# Designing a minibinder against a YbaB/EbfC family protein

A phenylalanine stands out on one helix of this target, a YbaB/EbfC DNA-binding family protein from Saccharothrix espanaensis, in a stripe of greasy side chains bordered by arginines. The starting minibinder, 83 residues long, meets this site mainly with its second and third helices. Every structure and binding outcome here is computed, and none is measured.

Target sequence: MTTAANLGPVTDPQRPVLPSNLRRMAEDLRRRADRFGELQTRLDRTAATASSPDDAVHVTVDANGVPTAFRFAERFRELDVRAMADQVQATLRRAQARLRDQVTELAAETVGEDVAAEQFLASYRSRFPDPPAAETSTVQVLRFDPEDDDPPRGGSDGPRGMS

Starting binder: SKTIAEAAEDAKDAAKALIKAIKKFKKSGSDEDWEAVEDAFEEYKEKKADWLKVVRKSGDLKVIIKAEKILLKQLAKILKAIN

Backbone model:
Amino acid sequence: MTTAANLGPVTDPQRPVLPSNLRRMAEDLRRRADRFGELQTRLDRTAATASSPDDAVHVTVDANGVPTAFRFAERFRELDVRAMADQVQATLRRAQARLRDQVTELAAETVGEDVAAEQFLASYRSRFPDPPAAETSTVQVLRFDPEDDDPPRGGSDGPRGMS
Amino acid sequence: SKTIAEAAEDAKDAAKALIKAIKKFKKSGSDEDWEAVEDAFEEYKEKKADWLKVVRKSGDLKVIIKAEKILLKQLAKILKAIN
Repeated sequence: MTTAANLGPVTDPQRPVLPSNLRRMAEDLRRRADRFGELQTRLDRTAATASSPDDAVHVTVDANGVPTAFRFAERFRELDVRAMADQVQATLRRAQARLRDQVTELAAETVGEDVAAEQFLASYRSRFPDPPAAETSTVQVLRFDPEDDDPPRGGSDGPRGMS
Repeated sequence: SKTIAEAAEDAKDAAKALIKAIKKFKKSGSDEDWEAVEDAFEEYKEKKADWLKVVRKSGDLKVIIKAEKILLKQLAKILKAIN
């Protein structure tokens, strides 16, 4: 009768290494899975709502950016059909941008900085950019590109922190 | 490079092989069977890492969560075989 055939953690110095490695791996994975599971649970309940500047249109989107609700004030019917469509589309994009920001904050609160989370968030940034690109395209680029005082050219060879 | 499904199957097969090696060692207690456990564990670690790498590159939260839940079940089965 063998009653001591199990791999108890202290039966052999070499053997305790394997069970403790497995327990550590399982604990790390369980902790990580719990954080991602919490992210998914909160994401499933996440919705974002935006309104048009005149408050005539409200759009709500779910966690996938899909509209789930539209609400219109009486003054909305005073627009022509093209203006109606334009305002709804602009308000939808505003709601999607708010969703992106909420999801970014939610990921930081649950999983923190994690490579898998960063790839997930990059998808949201790609699908839901900020709406007013035309207004900011030229002027903002100039303001966002004030380089440091740059020597003419000769001083910047090598990787000057090409970060 | 492997697909997610291929990497998942490789990790599953490595987990089954590890469980079989553990059970054989529990019956024999031999050094040879312990070496087989260590070899199967290294193979499982490699296949698991390959799987998670492909899953992480997908950037899909539902895919990541599903893979991690499956991994937890695999680790639980392996730990049960040890006990």

Mutations are always in the binder. Each trial is built on and compared with the current lead, the best design so far.

## Trial 1: K26A + L75R + I82T

Would K26A + L75R + I82T make the binder better? Probably not; it looks far worse, and the complex cannot be modelled reliably. Binder Leu75 lay against target Met25, Ala26 and Leu29, whereas Ile82 only grazed the target and Lys26 had no stable contact. A charge in that greasy patch is the likeliest cause, though it is not tested alone.

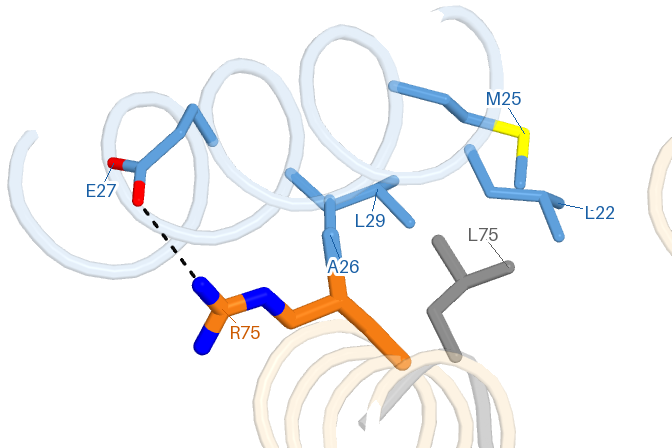
L75R near target Met25, Ala26 and Leu29, with the old side chain gray, the new one orange and the target's residues blue. Here and below, any dashes link polar atoms that lie close in one sampled model; the text goes by what most predictions agree on, which may be fewer bonds.

## Trial 2: K53E + E68V

What does K53E + E68V do to binding? Predicted binding becomes much stronger. Binder Val68 gives up the glutamate's salt bridge to target Arg32, keeps Leu29 and adds Ala33. Binder Ile64 also reaches target Phe36, and binder Arg56 pairs with target Glu118. Position 53 stays off the interface, so a nonpolar fit at 68 plausibly explains the gain. Both mutations are carried forward.

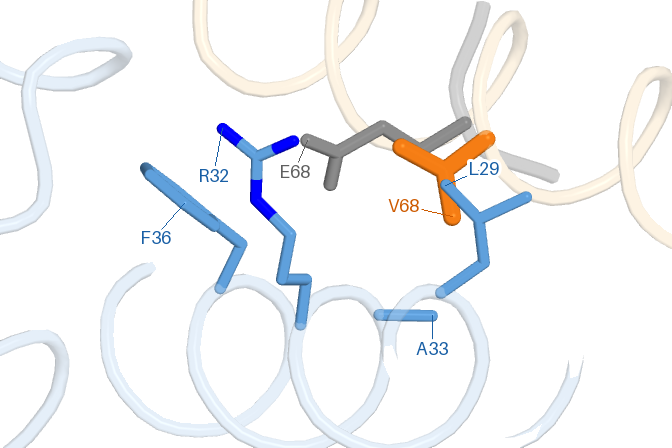
E68V beside target Leu29, Arg32, Ala33 and Phe36.

## Trial 3: K62E

Does the binder attach better after K62E? No, it is predicted to attach about as before, and the current lead stays. Binder Lys62 rests on target Gln40, which the glutamate only brushes. Neither that contact nor the positive charge seems to matter much.

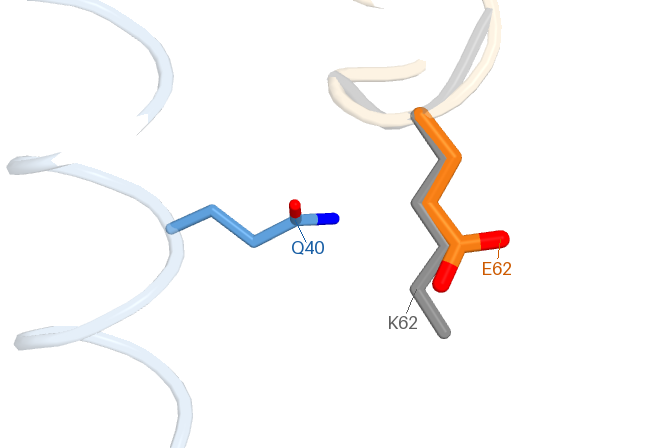
K62E next to target Gln40.

## Trial 4: G59L

Would G59L improve the binder? Probably not; it looks far worse. Gly59, in a binder loop, sits lightly against target Gln119 and Phe120. With leucine the binder moves, the new side chain grazes target Ser126 and Arg127, and contacts with target Glu118, Gln40 and Leu29 are lost. The loop may need glycine's small size or backbone flexibility.

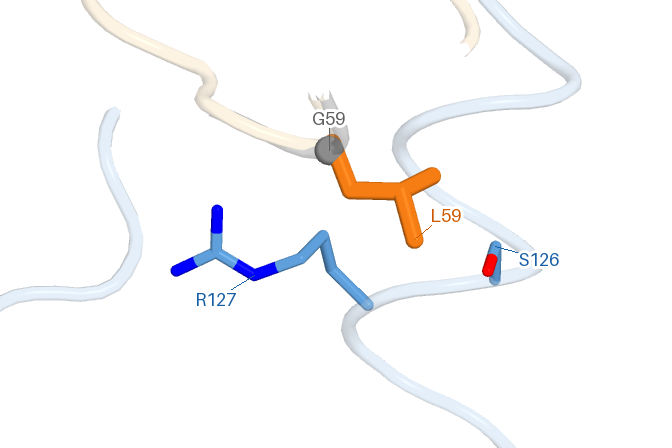
G59L near target Ser126 and Arg127, with the old binder laid onto the new pose.

## Trial 5: F25L + I65K + I82L

What consequence does F25L + I65K + I82L have for binding? It is predicted to weaken. Binder Leu25 loses the phenylalanine's contact with target Arg15, Lys65 keeps target Gln40 but loses Phe36, and Leu82 keeps target Pro19 but loses Leu18. Each gives up some packing, so the blame cannot be assigned to one.

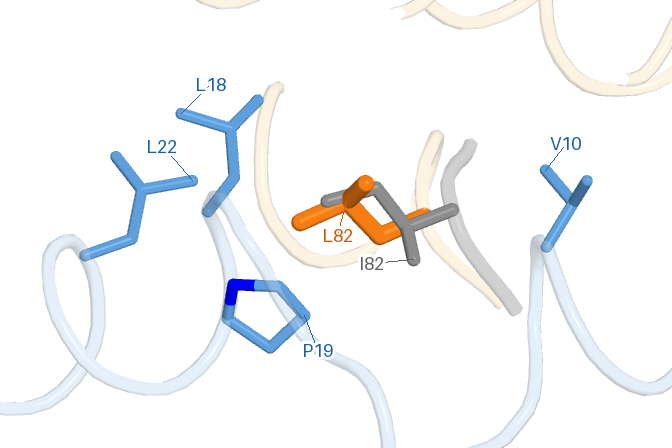
I82L among target Leu18, Pro19 and Leu22.

## Trial 6: L61F + L79E

Does the binder hold the target better after L61F + L79E? No, it is predicted to hold far less well, with no dependable placement. Binder Leu61 nestled among target Phe36, Leu39, Gln40 and Phe120, while Leu79 covered target Leu22 and Arg23. Either extra bulk at the first site or a charge at the second could be responsible.

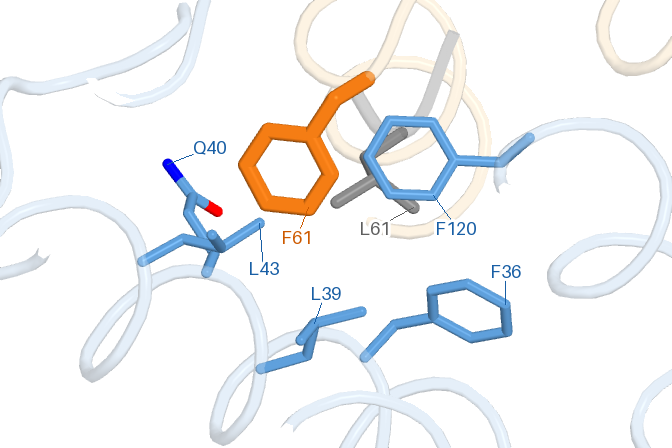
L61F among target Phe36, Leu39, Gln40 and Phe120.

## Trial 7: L61F + L75A

Would L61F + L75A make a better binder? Probably not; it looks far worse. Binder Phe61 keeps the leucine's partners and adds target Leu43, but Ala75 loses target Met25 and keeps only Ala26. The shortened side chain may leave a gap, or the ring may push the helix out of place. This complex does dock with Phe61, which hints that L79E contributed to the previous result.

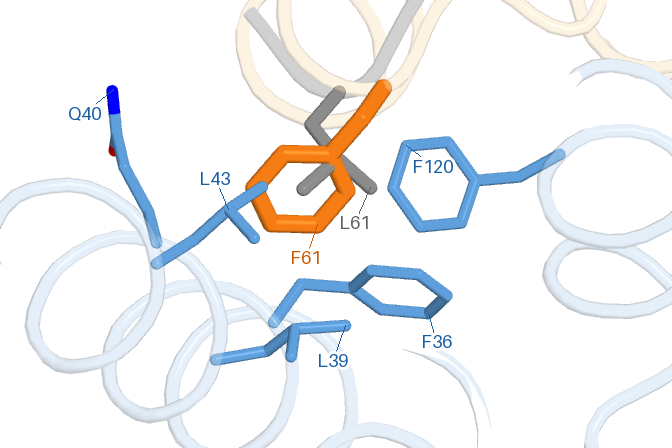
L61F with target Phe36, Leu39, Leu43 and Phe120.

## Trial 8: R56V

How does R56V affect binding? Predicted binding is essentially unchanged, and the mutation is not kept. Binder Arg56 lay along target Val115 and Ala116 and formed a salt bridge with Glu118. Valine touches target Ala116 and Gln119 instead, so the bridge appears dispensable.

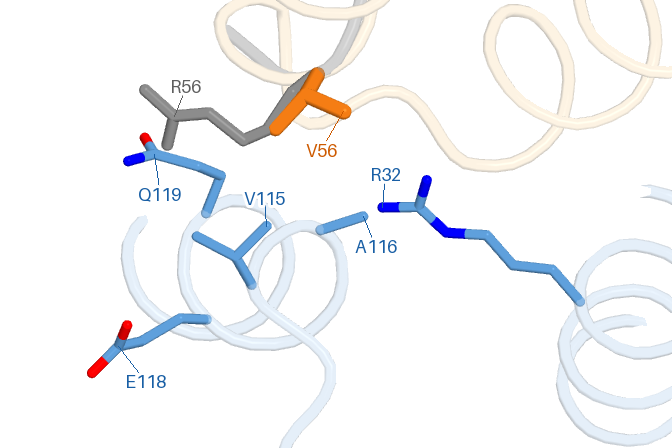
R56V near target Val115, Ala116, Glu118 and Gln119.

## Trial 9: R56K

Does the binder attach better after R56K? No, it is predicted to attach less well. Lysine keeps the charge but contacts only target Ala116, losing Val115 and Glu118. Since valine does without the salt bridge, the cost may lie in packing that lysine loses and does not replace.

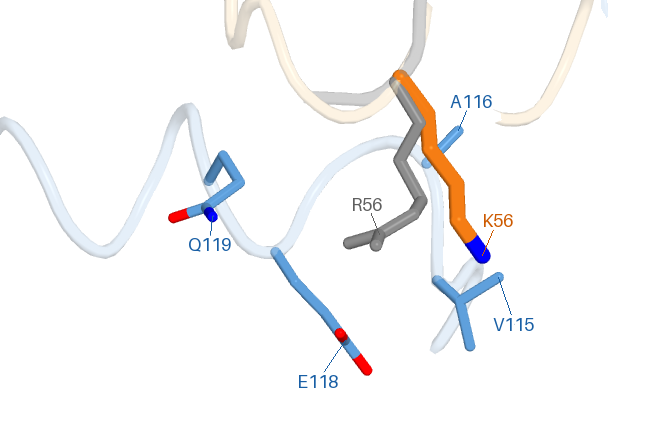
R56K near target Val115, Ala116 and Glu118.

## Trial 10: W34D

Would W34D help the binder? Probably not; it looks unchanged, and the current lead stands. Binder Trp34 leaned on target Arg15 and Leu18, and aspartate makes no lasting contact. The binder shifts and its Phe25 also leaves target Arg15, suggesting that this end of the site contributes little.

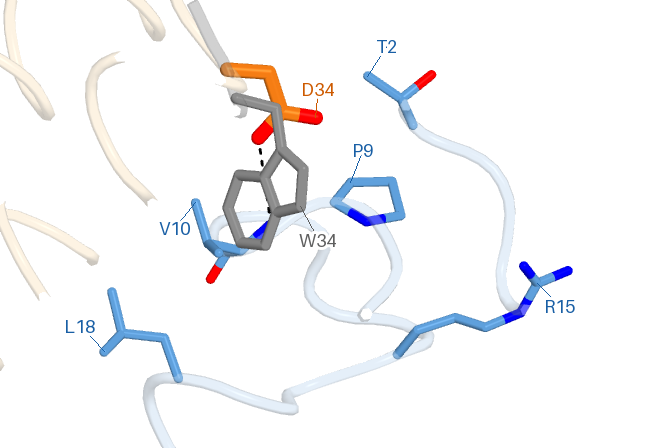
W34D near target Arg15 and Leu18.

## Trial 11: E38Q + Y44W + A76E

What does E38Q + Y44W + A76E do to binding? It is predicted to strengthen. Binder Trp44 reaches target Met25 and Glu76 forms a salt bridge with target Arg30, where neither old residue had a stable contact. Position 38 still has none. The larger ring and the charge pair are both plausible contributors, and all three mutations join the current lead.

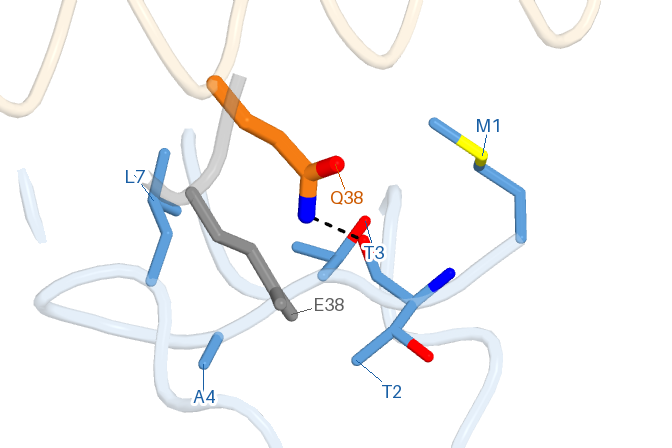
E38Q near target Met1, Thr2, Thr3 and Leu7.

## Trial 12: L75W

Does the binder attach better after L75W? No, it is predicted to attach far less well, and no reliable complex emerges. Binder Leu75 fits against target Leu22, Met25 and Ala26, where tryptophan is probably too large. With the arginine and alanine trials, this suggests a snug site for a medium-sized nonpolar side chain.

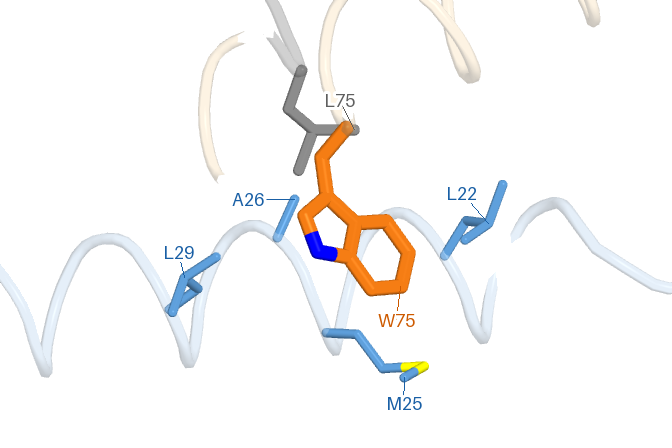
L75W against target Leu22, Met25, Ala26 and Leu29.

## Trial 13: F25W + V37L

Would F25W + V37L make the binder better? Probably not; it looks worse. Binder Trp25 trades target Arg15 for Thr11, and Leu37 meets target Leu7 where valine skimmed Leu18. Binder Asp31 loses its salt bridge to target Arg15. The larger side chains may be rearranging the target's N-terminal stretch unfavorably.

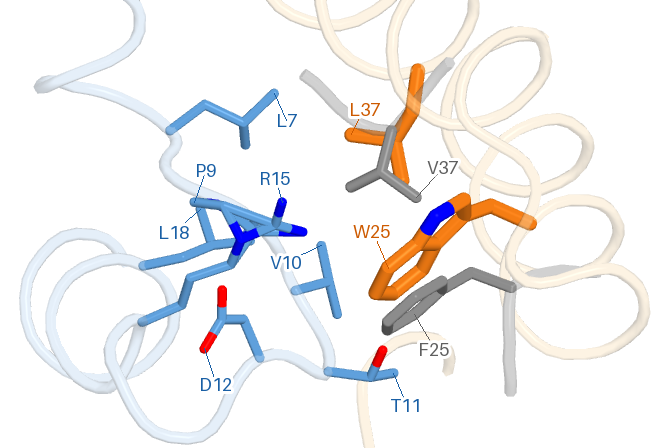
F25W + V37L near target Leu7, Thr11, Arg15 and Leu18.

## Trial 14: K45L + K57R

What consequence does K45L + K57R have for binding? Predicted binding becomes weaker. Binder Leu45 gains only a glancing contact with target Met25, and Arg57 brushes target Gln119 as lysine did. The binder shifts and its Phe41 leaves target Leu18, but the contacts offer no clear explanation.

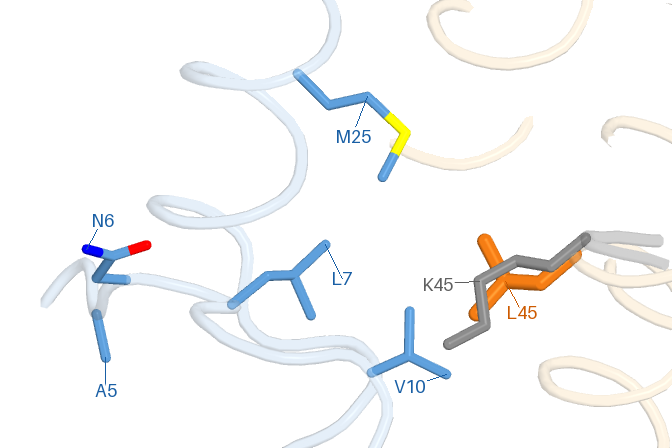
K45L near target Leu7, Val10 and Met25.

## Trial 15: V68F

Does the binder attach better after V68F? Yes, it is predicted to attach far better, and this becomes the current lead. Binder Phe68 keeps the valine's contacts with target Leu29 and Ala33 and extends to Arg32 and Phe36. The ring likely fills space that valine left open. The gain comes even though the binder resettles, losing the contact of its Trp44 with target Met25 and the bridge from its Asp31 to target Arg15.

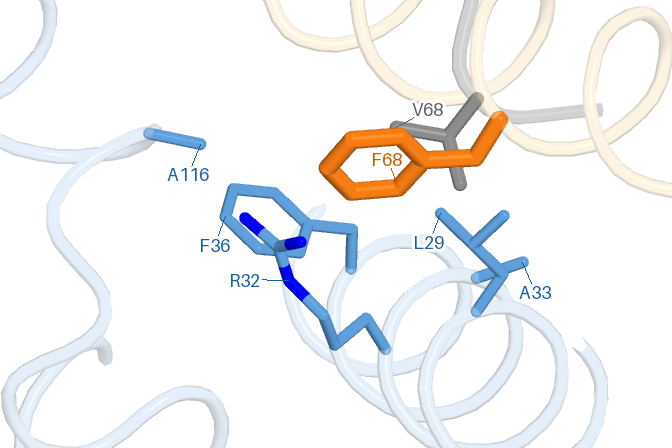
V68F among target Leu29, Arg32, Ala33 and Phe36.

## Trial 16: G59F

Would G59F improve the binder? Probably not; it looks worse. Binder Phe59 settles against target Gln119 and Ser123, making more contact than glycine, but the binder moves and its Phe41 leaves target Val17. As with leucine, a bulky side chain in this loop seems to disturb the overall fit.

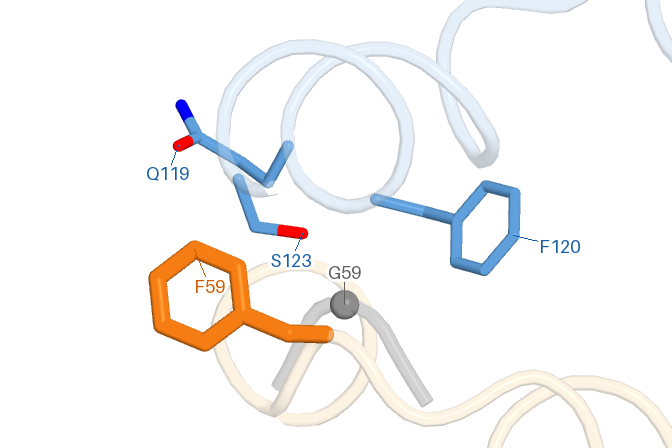
G59F near target Gln119, Phe120 and Ser123.

## Trial 17: I64F + E76Q

How does I64F + E76Q affect binding? Predicted binding becomes much weaker. Binder Phe64 touches target Phe36 and Ala116 just as isoleucine did, while neutral Gln76 loses the salt bridge to target Arg30. The missing charge pair, crowding by a second ring beside binder Phe68, or both could account for the drop.

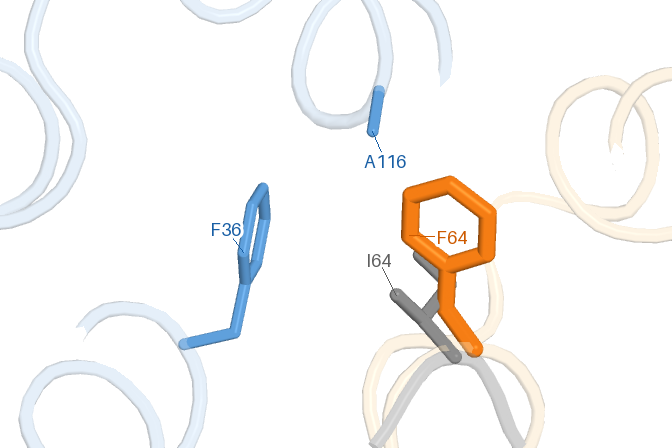
I64F beside target Phe36 and Ala116.

## Trial 18: K57Y + K62R

Does the binder attach better after K57Y + K62R? No, it is predicted to attach about as before, so neither mutation is kept. Binder Tyr57 sits more fully on target Gln119, and Arg62 keeps target Gln40 while adding a salt bridge to Asp44. These contacts lie at the rim, where competition from water may limit their value.

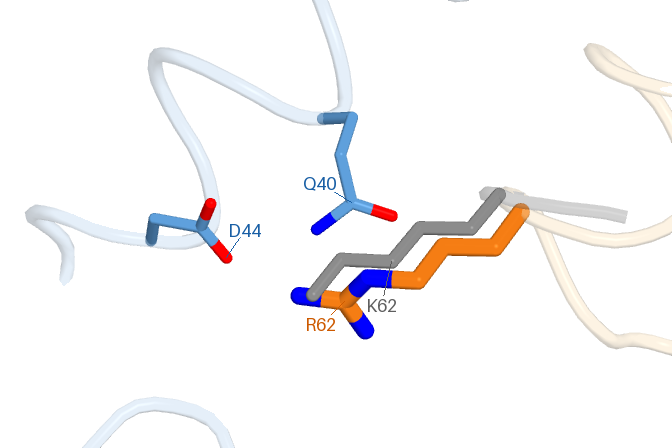
K62R with target Gln40 and Asp44.

## The final design

The best design is that of trial 15, which differs from the start by E38Q + Y44W + K53E + E68F + A76E. It is predicted to bind far better than the starting binder, and its interface is modelled with confidence.

Final binder: SKTIAEAAEDAKDAAKALIKAIKKFKKSGSDEDWEAVQDAFEEWKEKKADWLEVVRKSGDLKVIIKAFKILLKQLEKILKAIN

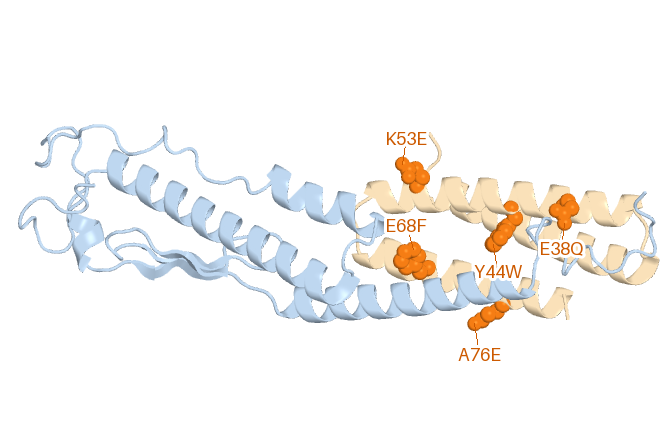
The whole final complex, with the target pale blue, the binder pale orange and the side chains that differ from the start as orange spheres.

## What this target wants from a binder

The predictions favor a nonpolar face on the binder's third helix, laid along the target from Leu22 to Phe36. The clearest preferences are phenylalanine at binder position 68, against target Leu29, Arg32, Ala33 and Phe36, and leucine at 75, against target Leu22, Met25 and Ala26.

Binder Leu61, Ile64 and Ile65 surround target Phe36, while Leu71, Leu72 and Leu79 continue the stripe toward target Pro19. The predictions lean toward keeping these aliphatic and pairing binder Glu76 with target Arg30, although none of these positions is tested alone.

The models disfavor bulk in place of binder Gly59, tryptophan at 75 and lysine at 56. Combinations that put a charge at 65, 75 or 79, or a ring at 61 or 64, also fare worse. Binder positions 34 and 62 look tolerant, and added contacts at the rim bring no assured gain in predicted binding.